Side-chain swaps in a nanobody against PTS lactose/cellobiose transporter subunit IIA

Target, PTS lactose/cellobiose transporter subunit IIA: MDEKNYEKAFQLIMNAGNSKSASVMAQEAAKKFDFDQADQHLKDAELEMRKAHQCQIDMIQQEAQGTPVEVNIILVHAQDHLTMAMMAMEQARELIEVYRILHKLMKQGEF

Starting nanobody, numbered sequentially along its chain: QVQLQESGGGSVQAGGSLRLSCVASGSTSGIKFMDWYRQAPGKQRELVAGITRYGSTYYGDFVKGRFTISRDNAKNTVYLQMDSLKPEDTAVYYCAAFAKSSGGGPITYWGHGTQVTVSS

A model of the two together, with the target as the first chain:
């Protein structure tokens, strides 16, 4: 049993979850036209995603050193979290752009 | 399908400086962050520095302020300014891009690497 790799998988899941949560908060801030907070939440999402990715890199390098990483449900689940965080961040970026345009039109009095 | 091309490697005396460049081409809109890694013979590849799409930067612990990462948004280029170089910095330096693949999942693209050699 490789406890260090399970810890990395859990760290990956945690950081990916934090990244996804930050992306959701960015969308919520943009819904209120608070684009400074939306941008800050996206920056936070990026940094958490980087931390999750580092966990993945660390596990890959551990396997290359001859300590096999067993593919199991936890590892597969961790990869799903990373993918979902990427998708959430992409969605948030697009929605924030939509809200910026909407807010600009509202301020210009375009009715 | 991102392509990464490193340049700027070479030989330098201890205490000297080098500036590495990494140009990204292809489907670059999906890139989330770009990193520099290094690998010395017999060692693991280790993070040197990176920069996110929105400009946040991060560094490996061993850097201790000696290296600076920067980005030219117009050129899809990331730079690594390496100052106060030590013989321990001798390694192949790789550019990496963490991105969304065309299939939707995460992927890391790697450059070919550029050799940095620091003489005593």

Every structure and effect described here comes from a computer prediction of the interface, not from measurement.

1. Q: The starting nanobody is the first incumbent, the design to beat. What does Phe33Leu/Tyr58Ser, in CDR1 and CDR2, do to it? A: The pair is expected to hurt badly. The incumbent's Phe33 lies against target Met49, Arg50 and His53, and its Tyr58 against target Leu47 and Arg50. The candidate cannot be placed reliably. Losing both rings around target Arg50 is a plausible cause, though neither swap is tested alone.

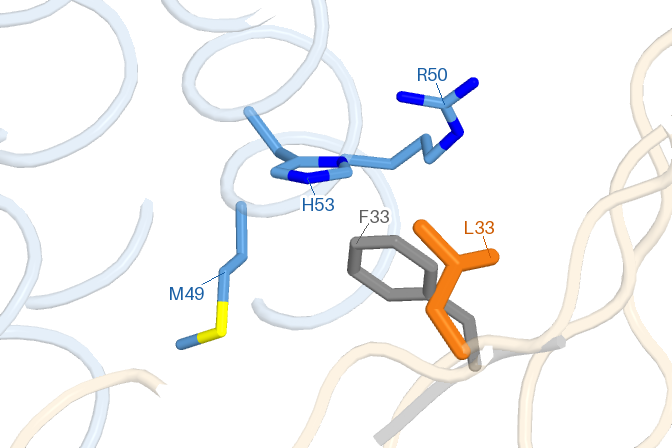
Phe33Leu overlaid on the incumbent's pose, with the old side chain gray, the new one orange and target Met49, Arg50 and His53 blue. Here and below, any dashes link polar atoms that lie close in one sampled model; the text goes by what most predictions agree on, which may be fewer bonds.

2. Q: How does Thr52Ser/Pro106Ser, in CDR2 and CDR3, fare? A: It is expected to hurt a great deal. Binder Thr52 hydrogen-bonds to target Glu46, while binder Pro106 rests on target Leu82, Thr83 and Met86. No dependable complex emerges, but a polar serine may be a poor match for proline's largely greasy patch.

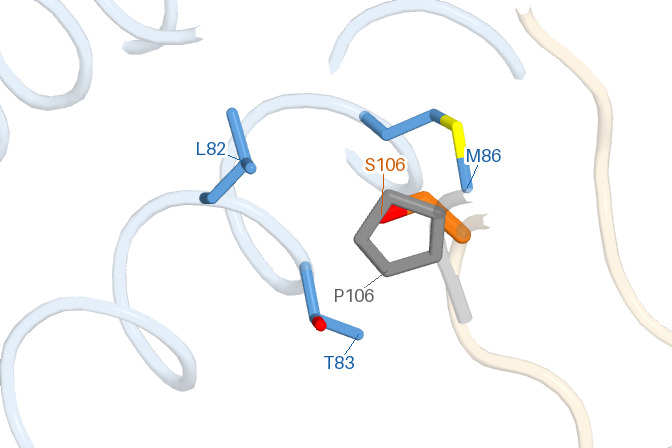
Pro106Ser beside target Leu82, Thr83 and Met86.

3. Q: What follows from Tyr54Ala/Tyr58Phe/Thr108Ala, across CDR2 and CDR3? A: These swaps are expected to hurt severely. Binder Tyr54 covers target Leu42 and Glu46, binder Tyr58 meets target Leu47 and Arg50, and binder Thr108 hydrogen-bonds to target His53. The swaps strip a ring from the first and hydroxyls from the others. With the resulting pose uncertain, the costliest loss cannot be identified.

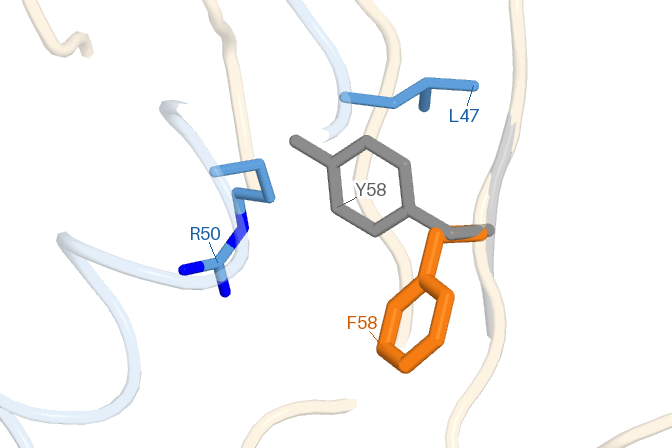
Tyr58Phe overlaid on the incumbent's pose, near target Leu47 and Arg50.

4. Q: What about Lys32Tyr/Ser56Asp/Lys100Arg, one swap in each CDR? A: The combination is expected to hurt. Binder Tyr32 keeps lysine's contacts with target Met86 and Met89, but replaces the salt bridge to target Glu90 with packing and a hydrogen bond. The other swapped residues keep their partners, target Leu47 and Met86. Losing the charge pair may matter, even though binder Arg53 gains one with target Glu46.

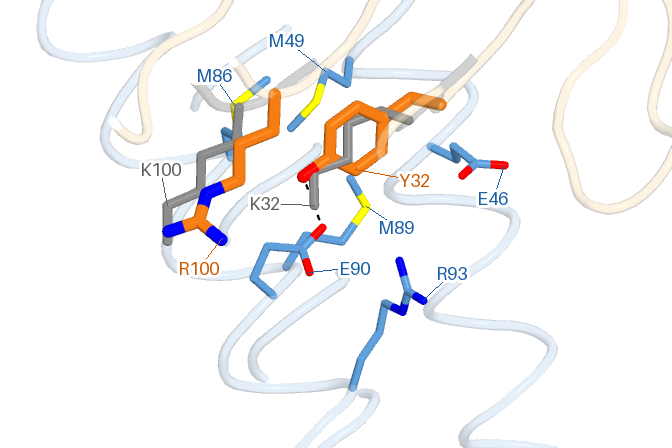
Lys32Tyr/Lys100Arg among target residues including Met86, Met89 and Glu90.

5. Q: Within CDR3, what is the effect of Phe98Tyr/Pro106Leu? A: This candidate is expected to hurt greatly. Binder Phe98 sits among target Met49, His53, Leu82 and Met86, sharing the last two with binder Pro106. An added hydroxyl and a bulkier neighbour could disrupt this mostly nonpolar cluster, although there is no trustworthy pose to confirm it.

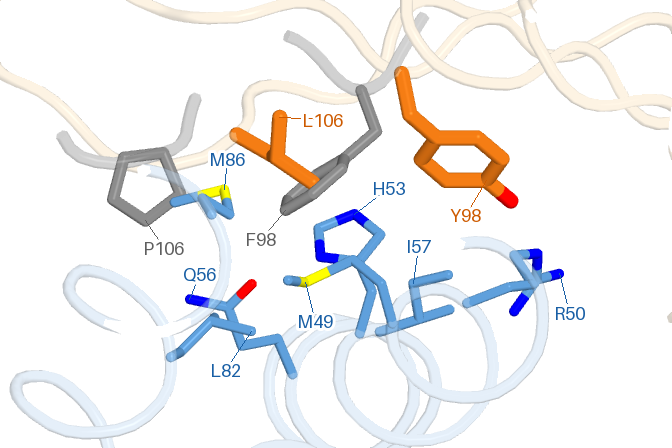
Phe98Tyr/Pro106Leu with nearby target Met49, His53, Leu82 and Met86.

6. Q: How does Phe33Tyr/Arg53Lys, in CDR1 and CDR2, compare with the incumbent? A: It is expected to hurt by a wide margin. Binder Arg53 lies against target Arg93 and hydrogen-bonds through its backbone to target Glu46, a bond lysine could also make. Suspicion therefore leans toward the hydroxyl added to binder Phe33, beside target Met49, Arg50 and His53. The candidate's placement is too uncertain to settle this.

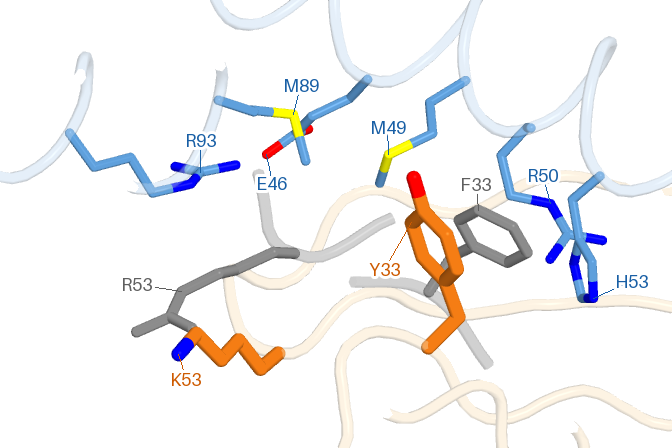
Phe33Tyr/Arg53Lys near target Glu46, Met49, Arg50, His53 and Arg93.

7. Q: What happens when CDR2 receives Thr52Ser/Arg53Ser/Tyr54Arg? A: Together they are expected to hurt. Binder Ser52 loses threonine's hydrogen bond to target Glu46, and binder Ser53 finds no lasting partner. Binder Arg54 forms a salt bridge with target Glu46, but gives up tyrosine's packing on target Leu42 and approaches the positive target Arg93. The new bridge apparently cannot repay those costs.

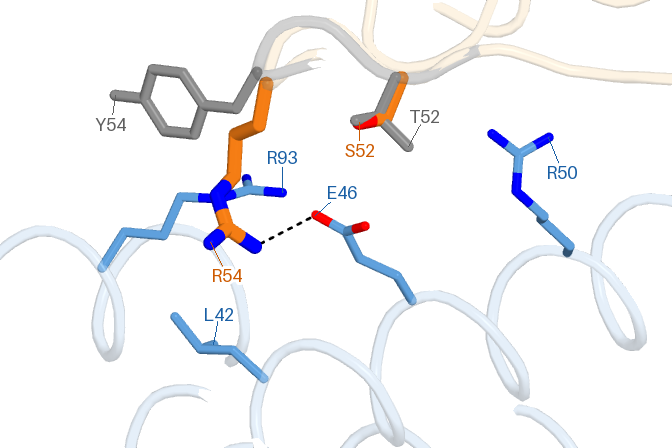
Thr52Ser/Tyr54Arg near target Leu42, Glu46, Arg50 and Arg93, with the incumbent overlaid on the candidate's pose.

8. Q: Where does Lys32Asn/Lys100Arg, in CDR1 and CDR3, lead? A: The pair is expected to help, and this candidate becomes the incumbent. The salt bridge to target Glu90 passes from binder Lys32 to Arg100, which still touches target Met86. Binder Asn32 stays against target Met89 and adds a hydrogen bond to target Arg93. Candidate 4 also had Arg100, without that bridge, so the benefit may depend on pairing it with a small neutral residue.

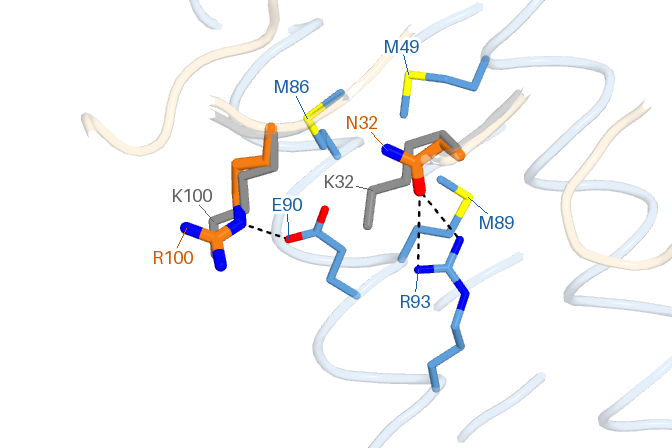
Lys32Asn/Lys100Arg among target Met49, Met86, Met89, Glu90 and Arg93.

9. Q: What does Gly30Ser/Phe98His, in CDR1 and CDR3, do to this incumbent? A: It is expected to hurt heavily. The nanobody adopts a different pose, with its His98 against target Ile60 and away from phenylalanine's partners, target Met49, His53, Leu82 and Met86. Binder position 30 loses only a faint contact with target Glu90. A smaller, more polar ring probably anchors this patch poorly.

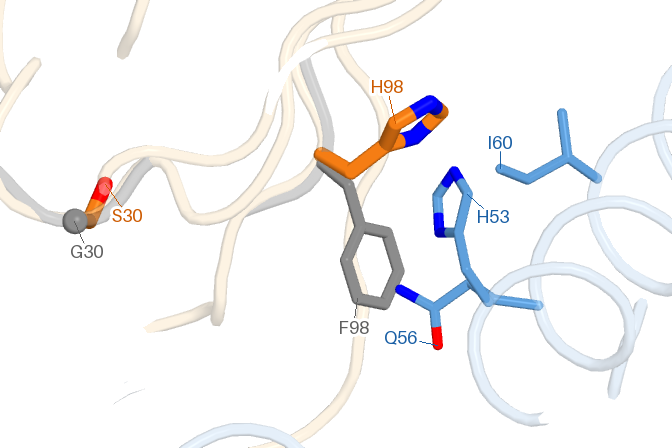
Gly30Ser/Phe98His with target His53, Gln56 and Ile60, the incumbent overlaid on the candidate's pose.

10. Q: How do the aromatic swaps Tyr58His/Phe98Trp, in CDR2 and CDR3, turn out? A: They are expected to hurt. Binder Trp98 retains phenylalanine's partners and adds a hydrogen bond to target Gln56, but binder His58 keeps target Arg50 while losing target Leu47. Elsewhere, binder Asn32 lets go of target Met89 and Arg93. These losses may outweigh the new bonds.

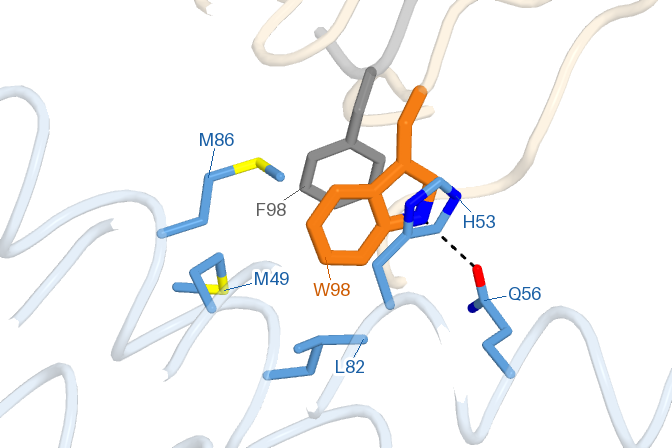
Phe98Trp amid target Met49, His53, Gln56, Leu82 and Met86.

11. Q: What comes of Arg53His/Tyr58Trp, both in CDR2? A: This pair is expected to hurt. Binder His53 keeps the backbone bond to target Glu46 and removes a like-charge encounter with target Arg93, along with the packing there. Binder Trp58 touches target Arg50 but misses Leu47, and binder Asn32 again loses target Met89 and Arg93. Tyrosine at position 58 seems better shaped to span its two partners.

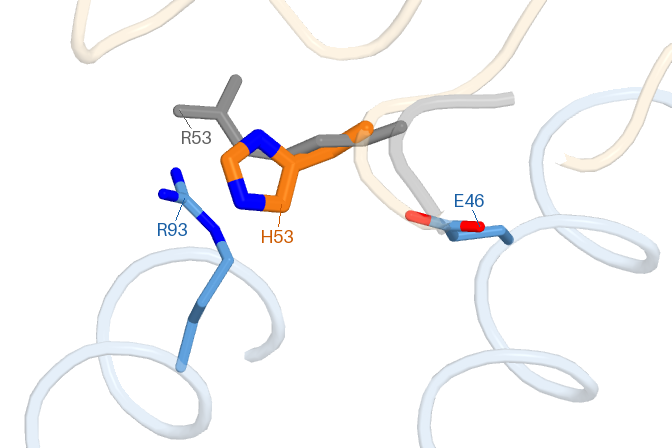
Arg53His beside target Glu46 and Arg93.

12. Q: What is the outcome of Arg53Lys/Ser56Val/Gly105Ser, in CDR2 and CDR3? A: It is expected to make little difference, so the incumbent stays. Binder Lys53 reproduces arginine's contacts, including its closeness to the positive target Arg93. Binder Val56 packs against target Lys43 and Leu47, which serine only grazes, while binder Ser105 loses glycine's faint touch on target Thr83. Small gains and losses appear to cancel.

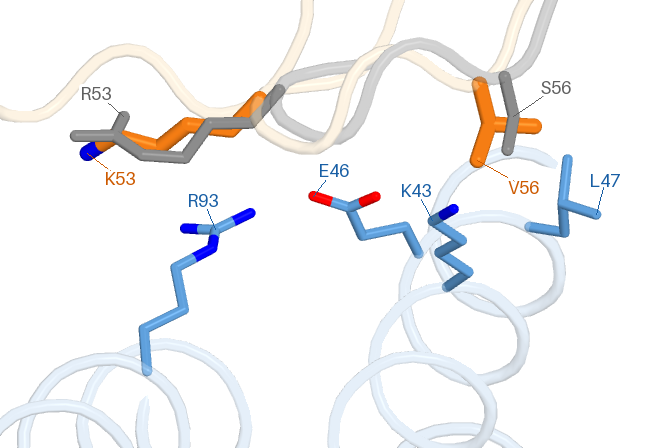
Arg53Lys/Ser56Val near target Lys43, Glu46, Leu47 and Arg93.

13. Q: How does CDR3 respond to Gly104Leu/Gly105Asn/Thr108Asn? A: The three swaps are expected to hurt. Both binder glycines merely brush target Thr83, and their larger replacements find no steady contact. Binder Asn108 loses threonine's hydrogen bond to target His53, and binder Phe98 slips off target Leu82. Either the missing bond or reduced loop flexibility could be responsible.

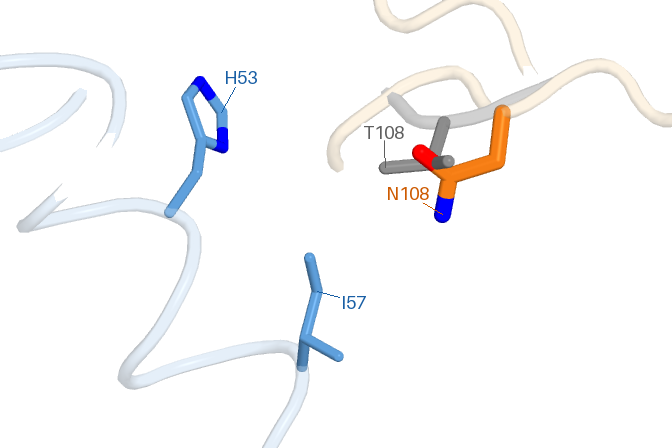
Thr108Asn beside target His53 and Ile57.

14. Q: What does Asp35Tyr/Gly104Glu, in CDR1 and CDR3, bring? A: It is expected to hurt sharply. Binder Asp35 forms a salt bridge with target Arg50, whereas binder Gly104 hardly reaches target Thr83. No reliable pose is found. Replacing a compact charge partner with a bulky neutral ring is the likelier cause, though the new glutamate may contribute.

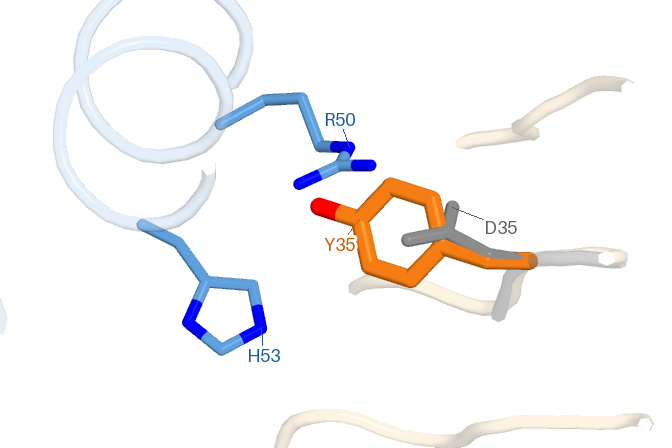
Asp35Tyr overlaid on the incumbent's pose, beside target Arg50 and His53.

15. Q: How does Asn32Arg/Arg53Leu/Tyr54Asn, in CDR1 and CDR2, perform? A: The set is expected to hurt. Binder Arg32 gains a salt bridge to target Glu90 as binder Arg100 loses its own, and a like-charge approach replaces asparagine's hydrogen bond to target Arg93. Binder Leu53 still packs on that arginine. Binder Asn54 hydrogen-bonds to target Glu46 but no longer reaches target Asp39 or Leu42. Competing positive charges and reduced coverage may both count.

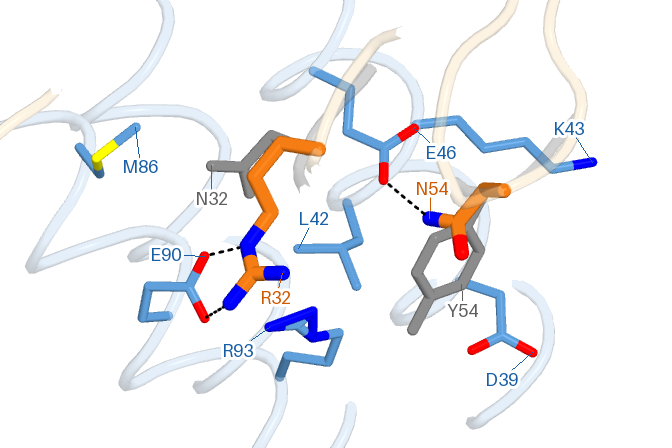
Asn32Arg/Tyr54Asn among target residues including Asp39, Leu42, Glu46, Glu90 and Arg93.

16. Q: What results from Thr52Ser/Ser56Asn/Pro106Ala, in CDR2 and CDR3? A: These swaps are expected to help, and all three enter the incumbent. Binder Ser52 keeps the hydrogen bond to target Glu46, and binder Asn56 adds another. Binder Ala106 preserves packing on target Leu82 and Met86 while its backbone bonds to target Gln56 and Thr83. Alanine stays small and nonpolar but frees the backbone from proline's ring, which may let the loop settle. Thr52Ser also appears in candidates 2 and 7, so their outcomes evidently depend on the accompanying swaps.

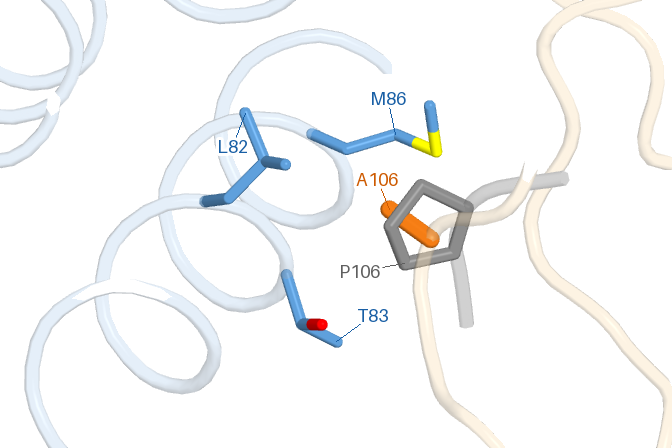
Pro106Ala beside target Leu82, Thr83 and Met86.

17. Q: What about Met34Leu/Arg53Ser, in CDR1 and CDR2? A: The pair is expected to help and is carried forward. In the incumbent, binder Arg53 now only grazes target Glu90, whereas Ser53 hydrogen-bonds to target Arg93. A small neutral hydroxyl plausibly suits that positive neighbour, although it makes no such bond in candidate 7's different loop. Binder position 34 has no steady target contact before or after, so contacts cannot explain any share it has.

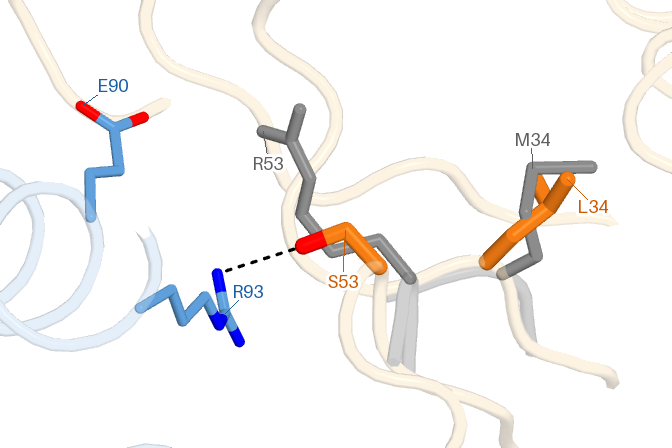
Met34Leu/Arg53Ser with target Glu90 and Arg93.

18. Q: How does Tyr54Phe/Gly104Ala, in CDR2 and CDR3, compare? A: This candidate is expected to hurt. Binder Phe54 keeps target Leu42 and Arg93 and adds target Glu46 and Met89, but cannot make tyrosine's hydrogen bond to target Asp39. Binder Asn32 also loses target Met89 and Arg93, while binder Ala104 just skims target Gln79. The extra packing seems a poor trade for the polar bonds.

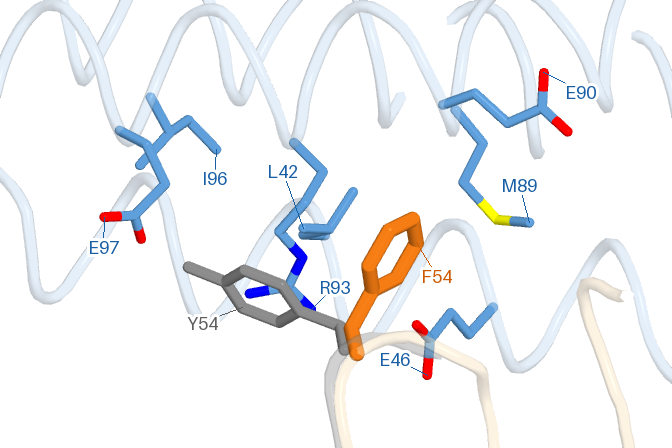
Tyr54Phe among target residues including Leu42, Glu46, Met89 and Arg93.

19. Q: What is the effect of Asn32Tyr/Tyr54Arg/Ala106Pro, one swap in each CDR? A: They are expected to hurt. Binder Tyr32 retains target Met86, Met89 and Glu90 but drops the bond to target Arg93. Binder Arg54 gains salt bridges to target Asp39 and Glu46, yet also leaves that arginine. Binder Pro106 keeps alanine's packing without its backbone bonds to target Gln56, Gln79 and Thr83. The new charge pairs apparently fail to offset these losses.

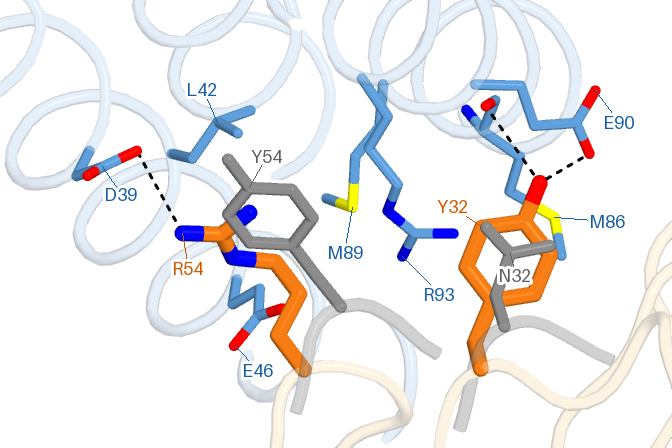
Asn32Tyr/Tyr54Arg among target residues including Asp39, Glu46, Met86, Glu90 and Arg93.

The best design overall is candidate 17. It carries Lys32Asn/Met34Leu/Thr52Ser/Arg53Ser/Ser56Asn/Lys100Arg/Pro106Ala, which together are expected to help greatly relative to the start, and its interface is predicted with confidence.

Its sequence: QVQLQESGGGSVQAGGSLRLSCVASGSTSGINFLDWYRQAPGKQRELVAGISSYGNTYYGDFVKGRFTISRDNAKNTVYLQMDSLKPEDTAVYYCAAFARSSGGGAITYWGHGTQVTVSS

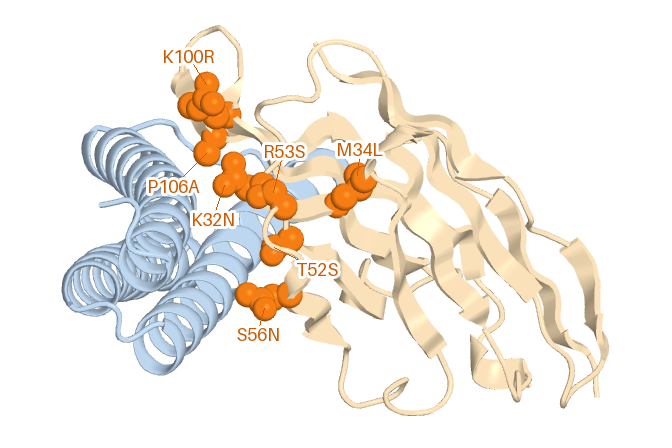
The whole final complex, with the target pale blue, the binder pale orange and side chains that differ from the start as orange spheres.

For this target, the predictions favor an aromatic core in the binder: Phe33 against target Met49 and Arg50, Phe98 among target Met49, His53, Leu82 and Met86, and Tyr58 across target Leu47 and Arg50. They also favor opposite charges at two sites, binder Asp35 for target Arg50 and binder Arg100 for target Glu90. The binder's framework adds Tyr37 and Trp110 against target Ile57 and Gln44 against target Gln61, though no swap tests these.

Around that core, the preferred binder residues are neutral hydrogen-bonding ones: Asn32 and Ser53 for target Arg93, Ser52 and Asn56 for target Glu46, Tyr54 for target Asp39, and Thr108 for target His53. At binder position 106, alanine offers both nonpolar packing and an available backbone.

The predictions disfavor candidates that resize the core rings or make them more polar, remove binder Asp35 or Thr108, replace binder Tyr54, or put tyrosine or arginine at binder position 32. Every candidate combines swaps, so each single-position preference remains an inference.